# Recognition of an actinomycete DUF1330 protein by a nanobody

The target, a DUF1330 domain-containing protein from Actinomycetes: MTVRLCALLWPHDGKDTELRRYEDAVLPLLTEHGGTLVARETVTRTSPDDPLEIHVLEFRDQAGLDGYLTDPRRLALEDDRVRAIARSQVLRLRA

The starting nanobody: QVQLQESGGGLVQAGGSLRLSCAASGNISSLFGLGWYRQAPGKEREFVAAILWNGVLNYADSVKGRFTISRDNAKNTVYLQMNSLKPEDTAVYYCASVDGSYWGQGTQVTVSS

The site combines a helical surface of the target, including Leu69, Thr70, Leu75 and Arg81, with a strand running through Ser88 and Val90. The binder's CDR1 and CDR2 face the helices, its framework meets the charged stretch from Glu78 to Arg83, and CDR3 lies along the strand.

Every structure and binding outcome here is a computational prediction, not a measurement. Numbering is sequential along each chain, with no antibody scheme applied. Edits are always in the binder, and the baseline is the best design so far.

## Design 1: Asn58Tyr

In CDR2, Asn58 rests against the target's Leu75. The predicted verdict on Asn58Tyr is a severely impaired binder. No reliable binding arrangement emerges, perhaps because the phenol ring needs more room than the small amide it replaces.

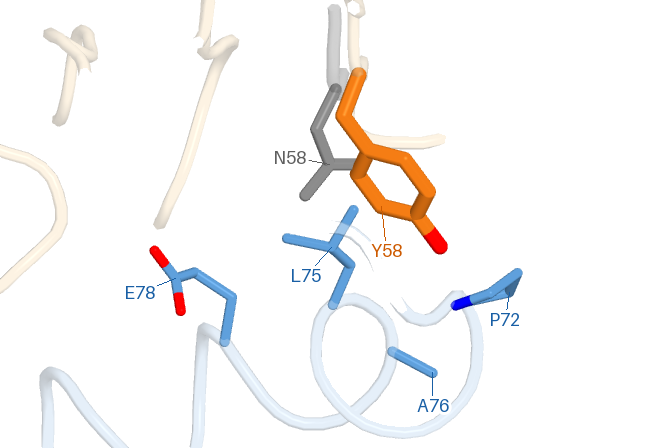
Asn58Tyr near the target's Leu75 and Glu78, with the old side chain gray, the new one orange and target residues blue. The close-ups each come from a single predicted structure, whose polar contacts are dashed; the text counts only contacts that most of the models share.

## Design 2: Asn58Phe/Gly100Glu/Ser101Glu

Besides Asn58, this design changes two CDR3 residues: Gly100, which pairs backbones with the target's Ser88, and Ser101, which hydrogen-bonds to the backbone of Ser88 and Val90. Its predicted binding is far weaker than the baseline's. The complex is too uncertain to read, so the second ring tried at 58 and the two new charges are all suspects.

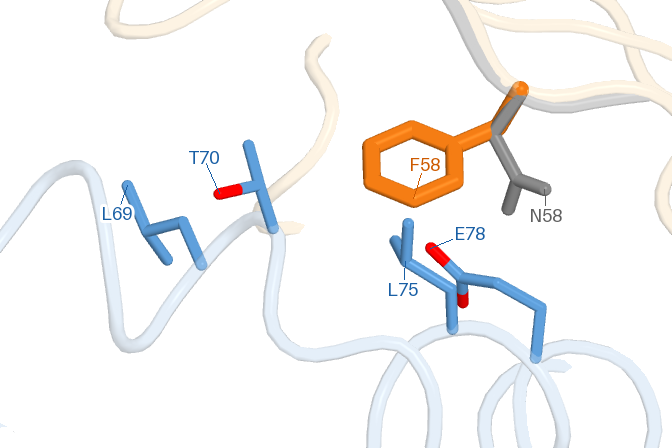
Asn58Phe, overlaid on the earlier pose, near the target's Leu75 and Glu78.

## Design 3: Phe32Ile/Leu52Met/Asp99Asn

Phe32 in CDR1 packs against the target's Leu65, Leu69 and Arg92, and Leu52 in CDR2 against Leu69 and Thr70. Asp99 in CDR3 touches Val90 and shares a backbone hydrogen bond with Ser88. The predicted outcome is a large loss of affinity. Although each edit is fairly conservative, together they leave no dependable pose.

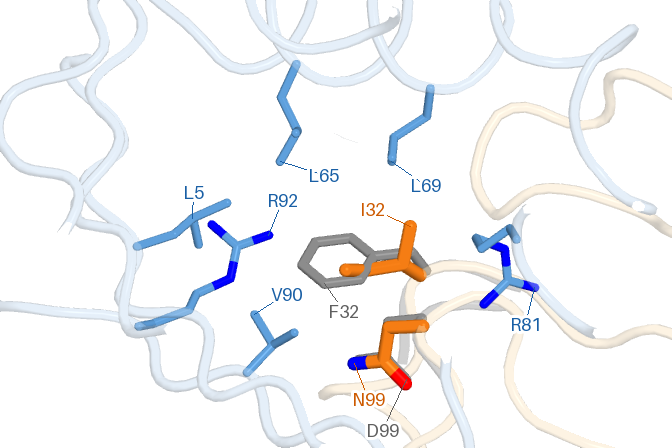
Phe32Ile and Asp99Asn, overlaid on the earlier pose, near the target's Leu65, Leu69 and Val90.

## Design 4: Leu52Val/Asn54Leu/Gly100Phe

Leu52 covers the target's Leu69 and Thr70, Asn54 grazes Asp66 and Thr70, and Gly100 pairs with the strand. With these edits in place, the target is predicted to be engaged far worse. The binder's position is unresolved; a ring in place of glycine could plausibly obstruct the close approach of two backbones.

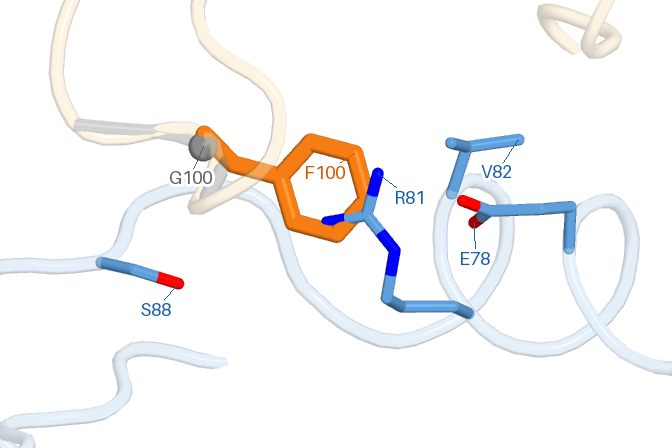
Gly100Phe, overlaid on the earlier pose, near the target's Arg81, Val82 and Ser88.

## Design 5: Asn54Ser/Asp99Tyr/Gly100Arg

Asn54 sits at the edge of the interface, while Asp99 and Gly100 both bond to the target's Ser88. Where these edits are made, predicted affinity drops steeply. No trustworthy complex results. Two large side chains may crowd CDR3, and the added positive charge may sit poorly near the target's Arg81.

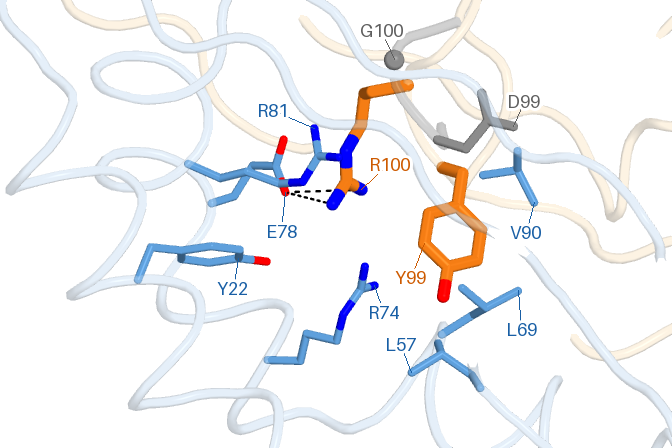
Asp99Tyr and Gly100Arg with the target's Leu69, Arg81 and Val90.

## Design 6: Asn58His/Gly100Asn/Ser101Gly

Asn58 touches the target's Leu75, and Gly100 and Ser101 hold its strand. With these edits, the binder is expected to grip much worse. Its placement is again uncertain. A third kind of ring at 58 accompanies a loss, though the CDR3 edits may contribute.

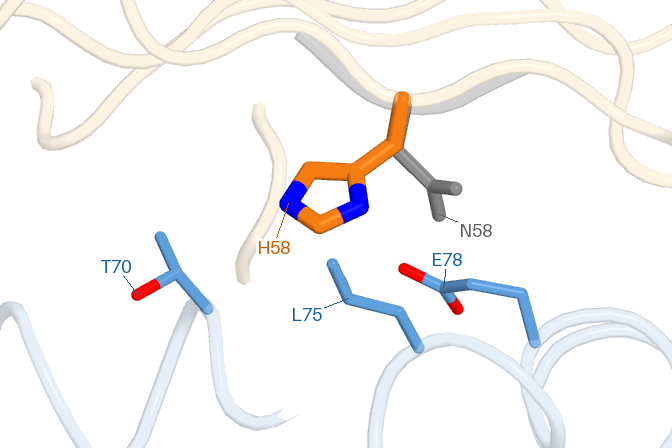
Asn58His, overlaid on the earlier pose, near the target's Thr70, Leu75 and Glu78.

## Design 7: Val56Ile/Asp99Gly/Ser101Ile

Val56 in CDR2 leans on the target's Thr70, while Asp99 and Ser101 contact Ser88 and Val90. The computed verdict is a greatly impaired binder, without a settled pose. Removing two polar side chains might loosen CDR3, but no edit can be singled out.

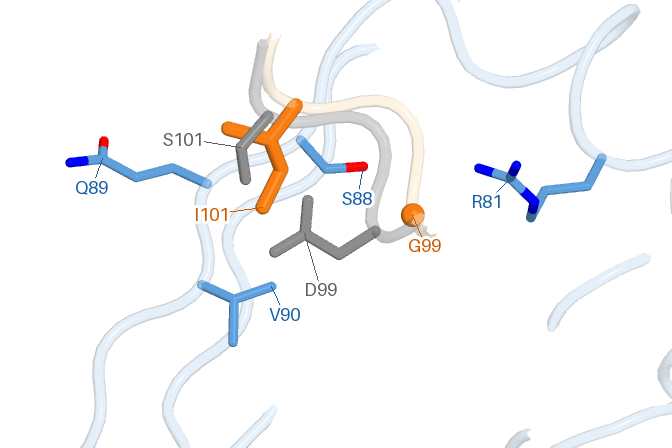
Asp99Gly and Ser101Ile, overlaid on the earlier pose, beside the target's Ser88, Gln89 and Val90.

## Design 8: Leu52Phe/Val98His/Ser101Arg

Leu52 packs against the target's Leu69 and Thr70, Val98 in CDR3 shares a backbone hydrogen bond with Arg81, and Ser101 bonds to the strand. This variant's predicted binding is far stronger, and it becomes the baseline.

Phe52 now spans the target's Thr70 and Leu75, His98 takes up Leu69, and Arg101 lies against Gln89 while bonding to the Val90 backbone. The binder's Phe32 shifts from Leu65 to Asp66 and Thr70, and its Asn54 gains a hydrogen bond to Thr70. Fuller coverage of the helical surface by flat rings is a likely explanation, though the three edits arrive together.

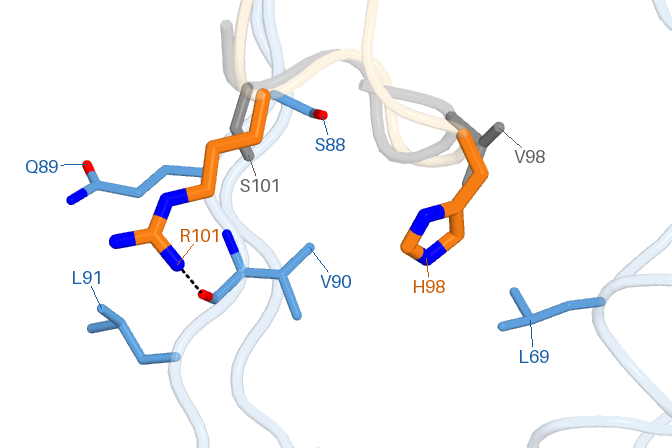
Ser101Arg and Val98His with the target's Leu69, Gln89 and Val90.

## Design 9: Phe32Ala/Asn54Thr/Gly100Gln

Phe32 covers the target's Asp66, Leu69 and Thr70, Asn54 bonds to Thr70, and Gly100 only skims Arg81, Arg87 and Ser88. The predicted outcome is a loss of affinity. Ala32 scarcely reaches Leu69, Thr54 moves onto Asp66, and Gln100 makes only glancing contacts. The framework's Tyr37 also loses its bonds to the target's Glu78 and Arg81. New CDR3 hydrogen bonds apparently fail to compensate.

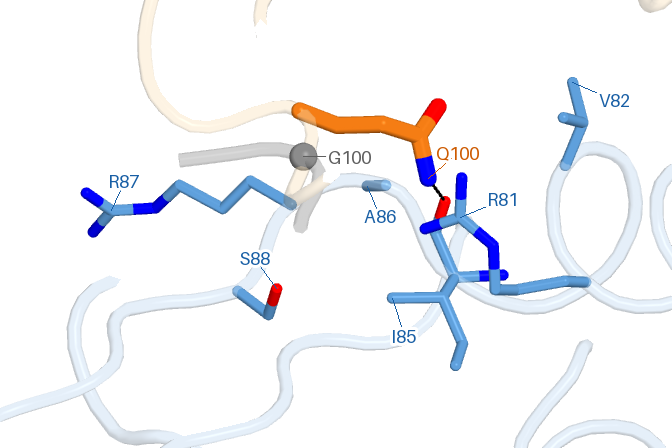
Gly100Gln near the target's Arg81, Val82 and Arg87.

## Design 10: Trp53Ser

Trp53 in CDR2 has no lasting contact with the target. With Trp53Ser in place, the target is predicted to be engaged worse. Ser53 makes no steady contact either, but the binder's His98 trades packing on Leu69 for hydrogen bonds to Glu78 and Arg81, and its Tyr37 releases Arg81. The effect seems indirect: tryptophan may support the loops that do touch.

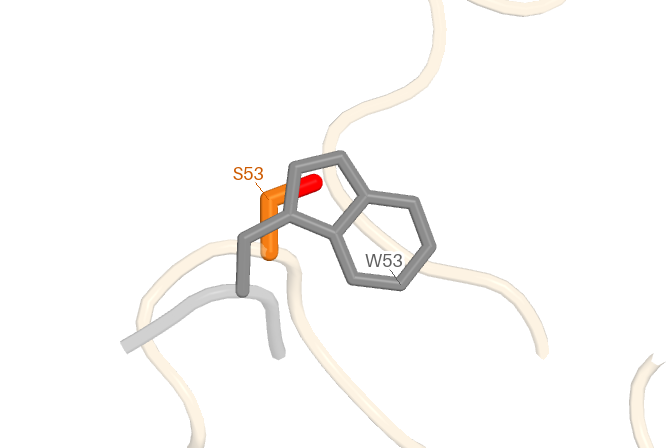
Trp53Ser, with no target residue close enough to draw.

## Design 11: Phe32Leu

Phe32 lies across the target's Asp66, Leu69 and Thr70. Where Phe32Leu is made, predicted affinity falls sharply. Leu32 keeps Leu69 but turns toward Leu65, and the binder's His98 loses its own hold on Leu69. Hydrophobicity alone appears insufficient, and the ring's breadth probably matters.

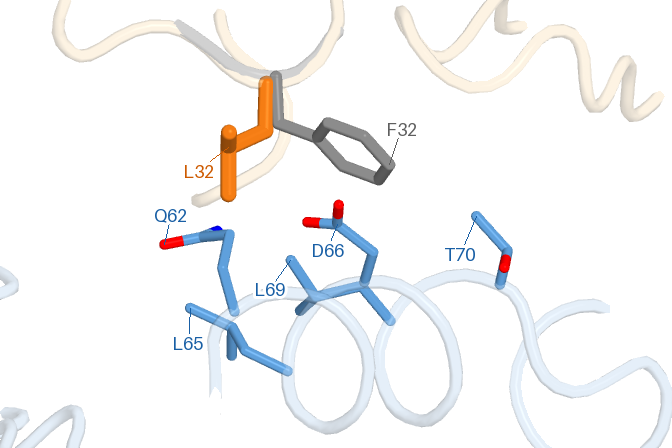
Phe32Leu near the target's Leu65, Asp66, Leu69 and Thr70.

## Design 12: Arg101Ser

Arg101 packs against the target's Gln89 and bonds to the Val90 backbone. With Arg101Ser, the binder is expected to grip better, and this design becomes the baseline. The restored serine only brushes Ser88, Gln89 and Val90, so contacts do not explain the gain. The reversion does show that the advance in design 8 rests on Leu52Phe, Val98His or both.

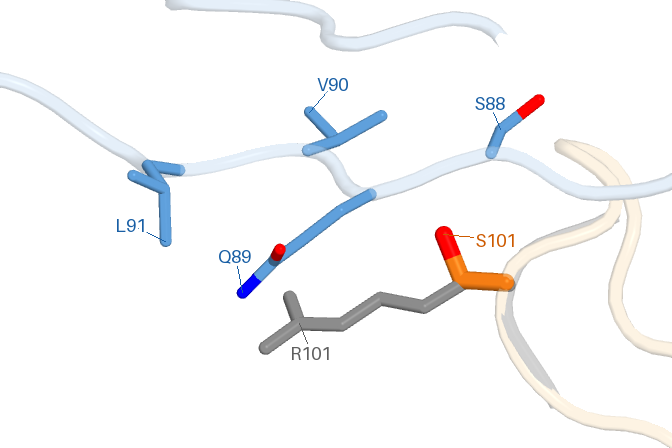
Arg101Ser beside the target's Ser88, Gln89 and Val90.

## Design 13: Phe52Ser/Gly100Gln/Ser101Leu

Phe52 bridges the target's Thr70 and Leu75, Gly100 pairs with Ser88, and Ser101 lightly touches the strand. The predicted verdict is a badly impaired binder. No credible pose is found, possibly because the edits strip packing from the helices while adding bulk at the strand.

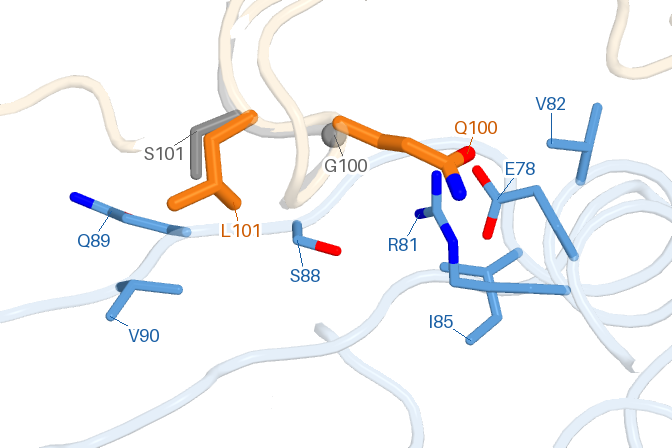
Ser101Leu and Gly100Gln, overlaid on the earlier pose, near the target's Arg81, Ser88 and Gln89.

## Design 14: Phe32Ile/Asn54Gly/Gly100Ala

Phe32 and Asn54 meet at the target's Thr70, and Gly100 bonds to the Ser88 backbone. This variant's computed binding is far weaker than the baseline's. Ile32 retains only Leu69, Gly54 has no steady partner, and Ala100 loses the backbone pairing. The losses at helix and strand probably add up.

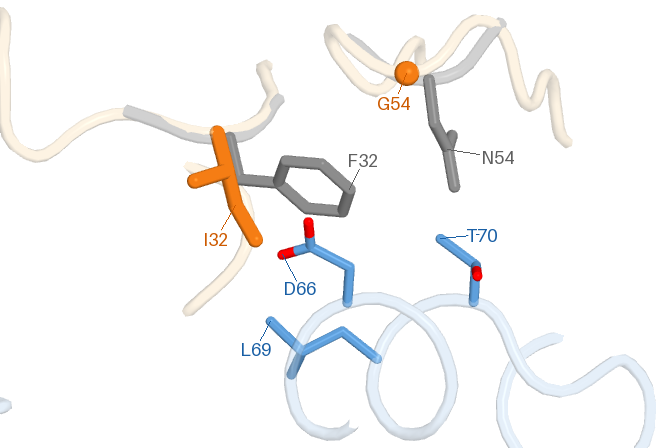
Phe32Ile and Asn54Gly with the target's Asp66, Leu69 and Thr70.

## Design 15: Val56Gly/Asp99Gln/Gly100Thr

Val56 packs against the target's Thr70, Asp99 touches Val90, and both Asp99 and Gly100 bond to Ser88. The predicted outcome is a large loss of affinity. Gly56 and Thr100 hardly reach their partners, while Gln99 keeps its backbone bond but packs on Leu69. The binder's Phe32 leaves Asp66 and Thr70, and its Glu44 loses a salt bridge to Lys15, suggesting that the whole nanobody shifts.

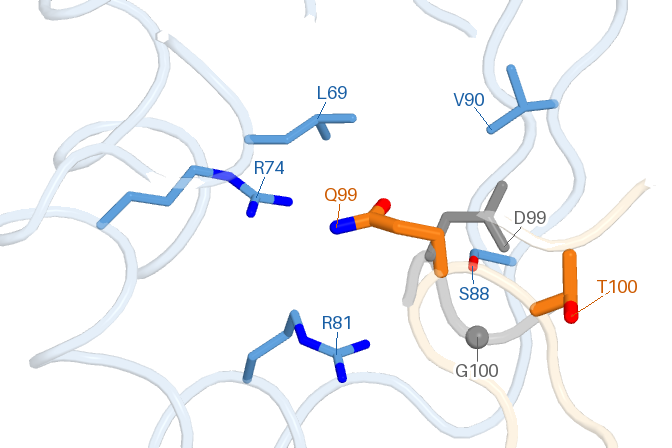
Asp99Gln and Gly100Thr with the target's Leu69, Ser88 and Val90.

## Design 16: Asn54Phe

Asn54 hydrogen-bonds to the target's Thr70. With Asn54Phe in place, the target is predicted to be engaged far worse, and no convincing complex forms. Phenylalanine cannot make that side-chain bond, and a large nonpolar ring may suit the neighbouring Asp66 poorly.

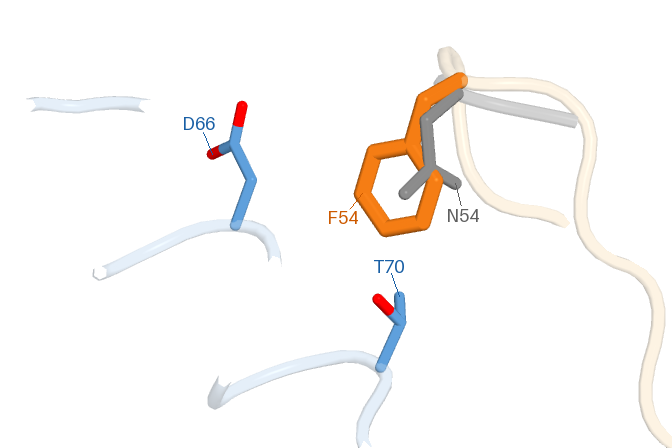
Asn54Phe, overlaid on the earlier pose, near the target's Asp66 and Thr70.

## Design 17: Asn54His/Gly100Ser/Ser101Ala

Asn54 bonds to the target's Thr70, Gly100 pairs with Ser88, and Ser101 grazes the strand. Where these edits are made, predicted affinity slips. His54 keeps the Thr70 bond, Ser100 keeps the pairing and adds a bond to Arg81, and Ala101 just touches Ser88. The binder's Phe32 loses Thr70, which may contribute, but the contacts offer no full explanation.

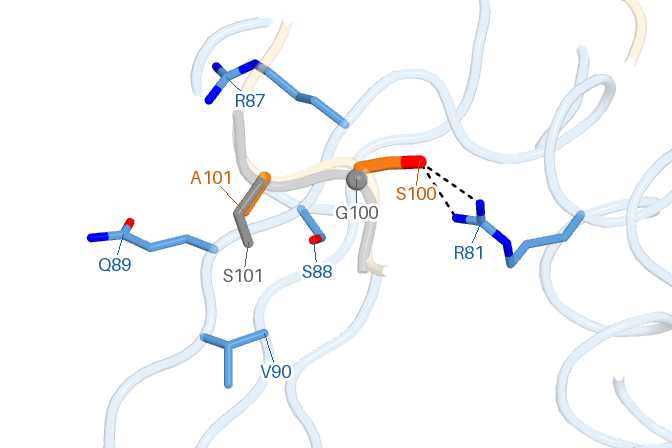
Gly100Ser and Ser101Ala near the target's Arg81, Ser88 and Val90.

## What the target wants from a binder

The best design is design 12, which carries Leu52Phe/Val98His and is predicted to bind far better than the starting nanobody, with a confidently modelled interface.

Its sequence: QVQLQESGGGLVQAGGSLRLSCAASGNISSLFGLGWYRQAPGKEREFVAAIFWNGVLNYADSVKGRFTISRDNAKNTVYLQMNSLKPEDTAVYYCASHDGSYWGQGTQVTVSS

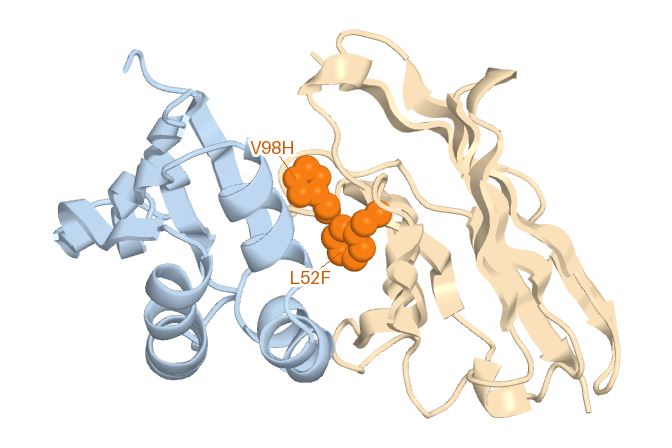
The final complex, with the target pale blue, the binder pale orange and the side chains that differ from the start as orange spheres.

The predictions favor rings over the target's Leu69, Thr70 and Leu75, supplied by the binder's Phe32 together with the Phe52 and His98 pair. Around them, they favor modest side chains: Asn54 bonding to Thr70, Val56 packing on it, and Asn58 against Leu75. Trp53 is worth keeping despite its lack of steady contact.

Along the target's strand, they favor Asp99 and Gly100 for backbone bonds to Ser88, and serine over arginine at 101. No replacement at 99 or 100 appears in an improved design, although none is tested alone. The unedited framework supplies much of the rest: Tyr37 bonds to the target's Glu78 and Arg81, Glu44 forms salt bridges with Lys15 and Arg83, Arg45 touches Val82 and Ala86, and Phe47 packs on Glu78 and Asp79.

The changes most clearly disfavored are leucine at 32, serine at 53, phenylalanine at 54 and tyrosine at 58. Extra contacts are no guarantee of better predicted binding, and rings appear to help only at particular positions.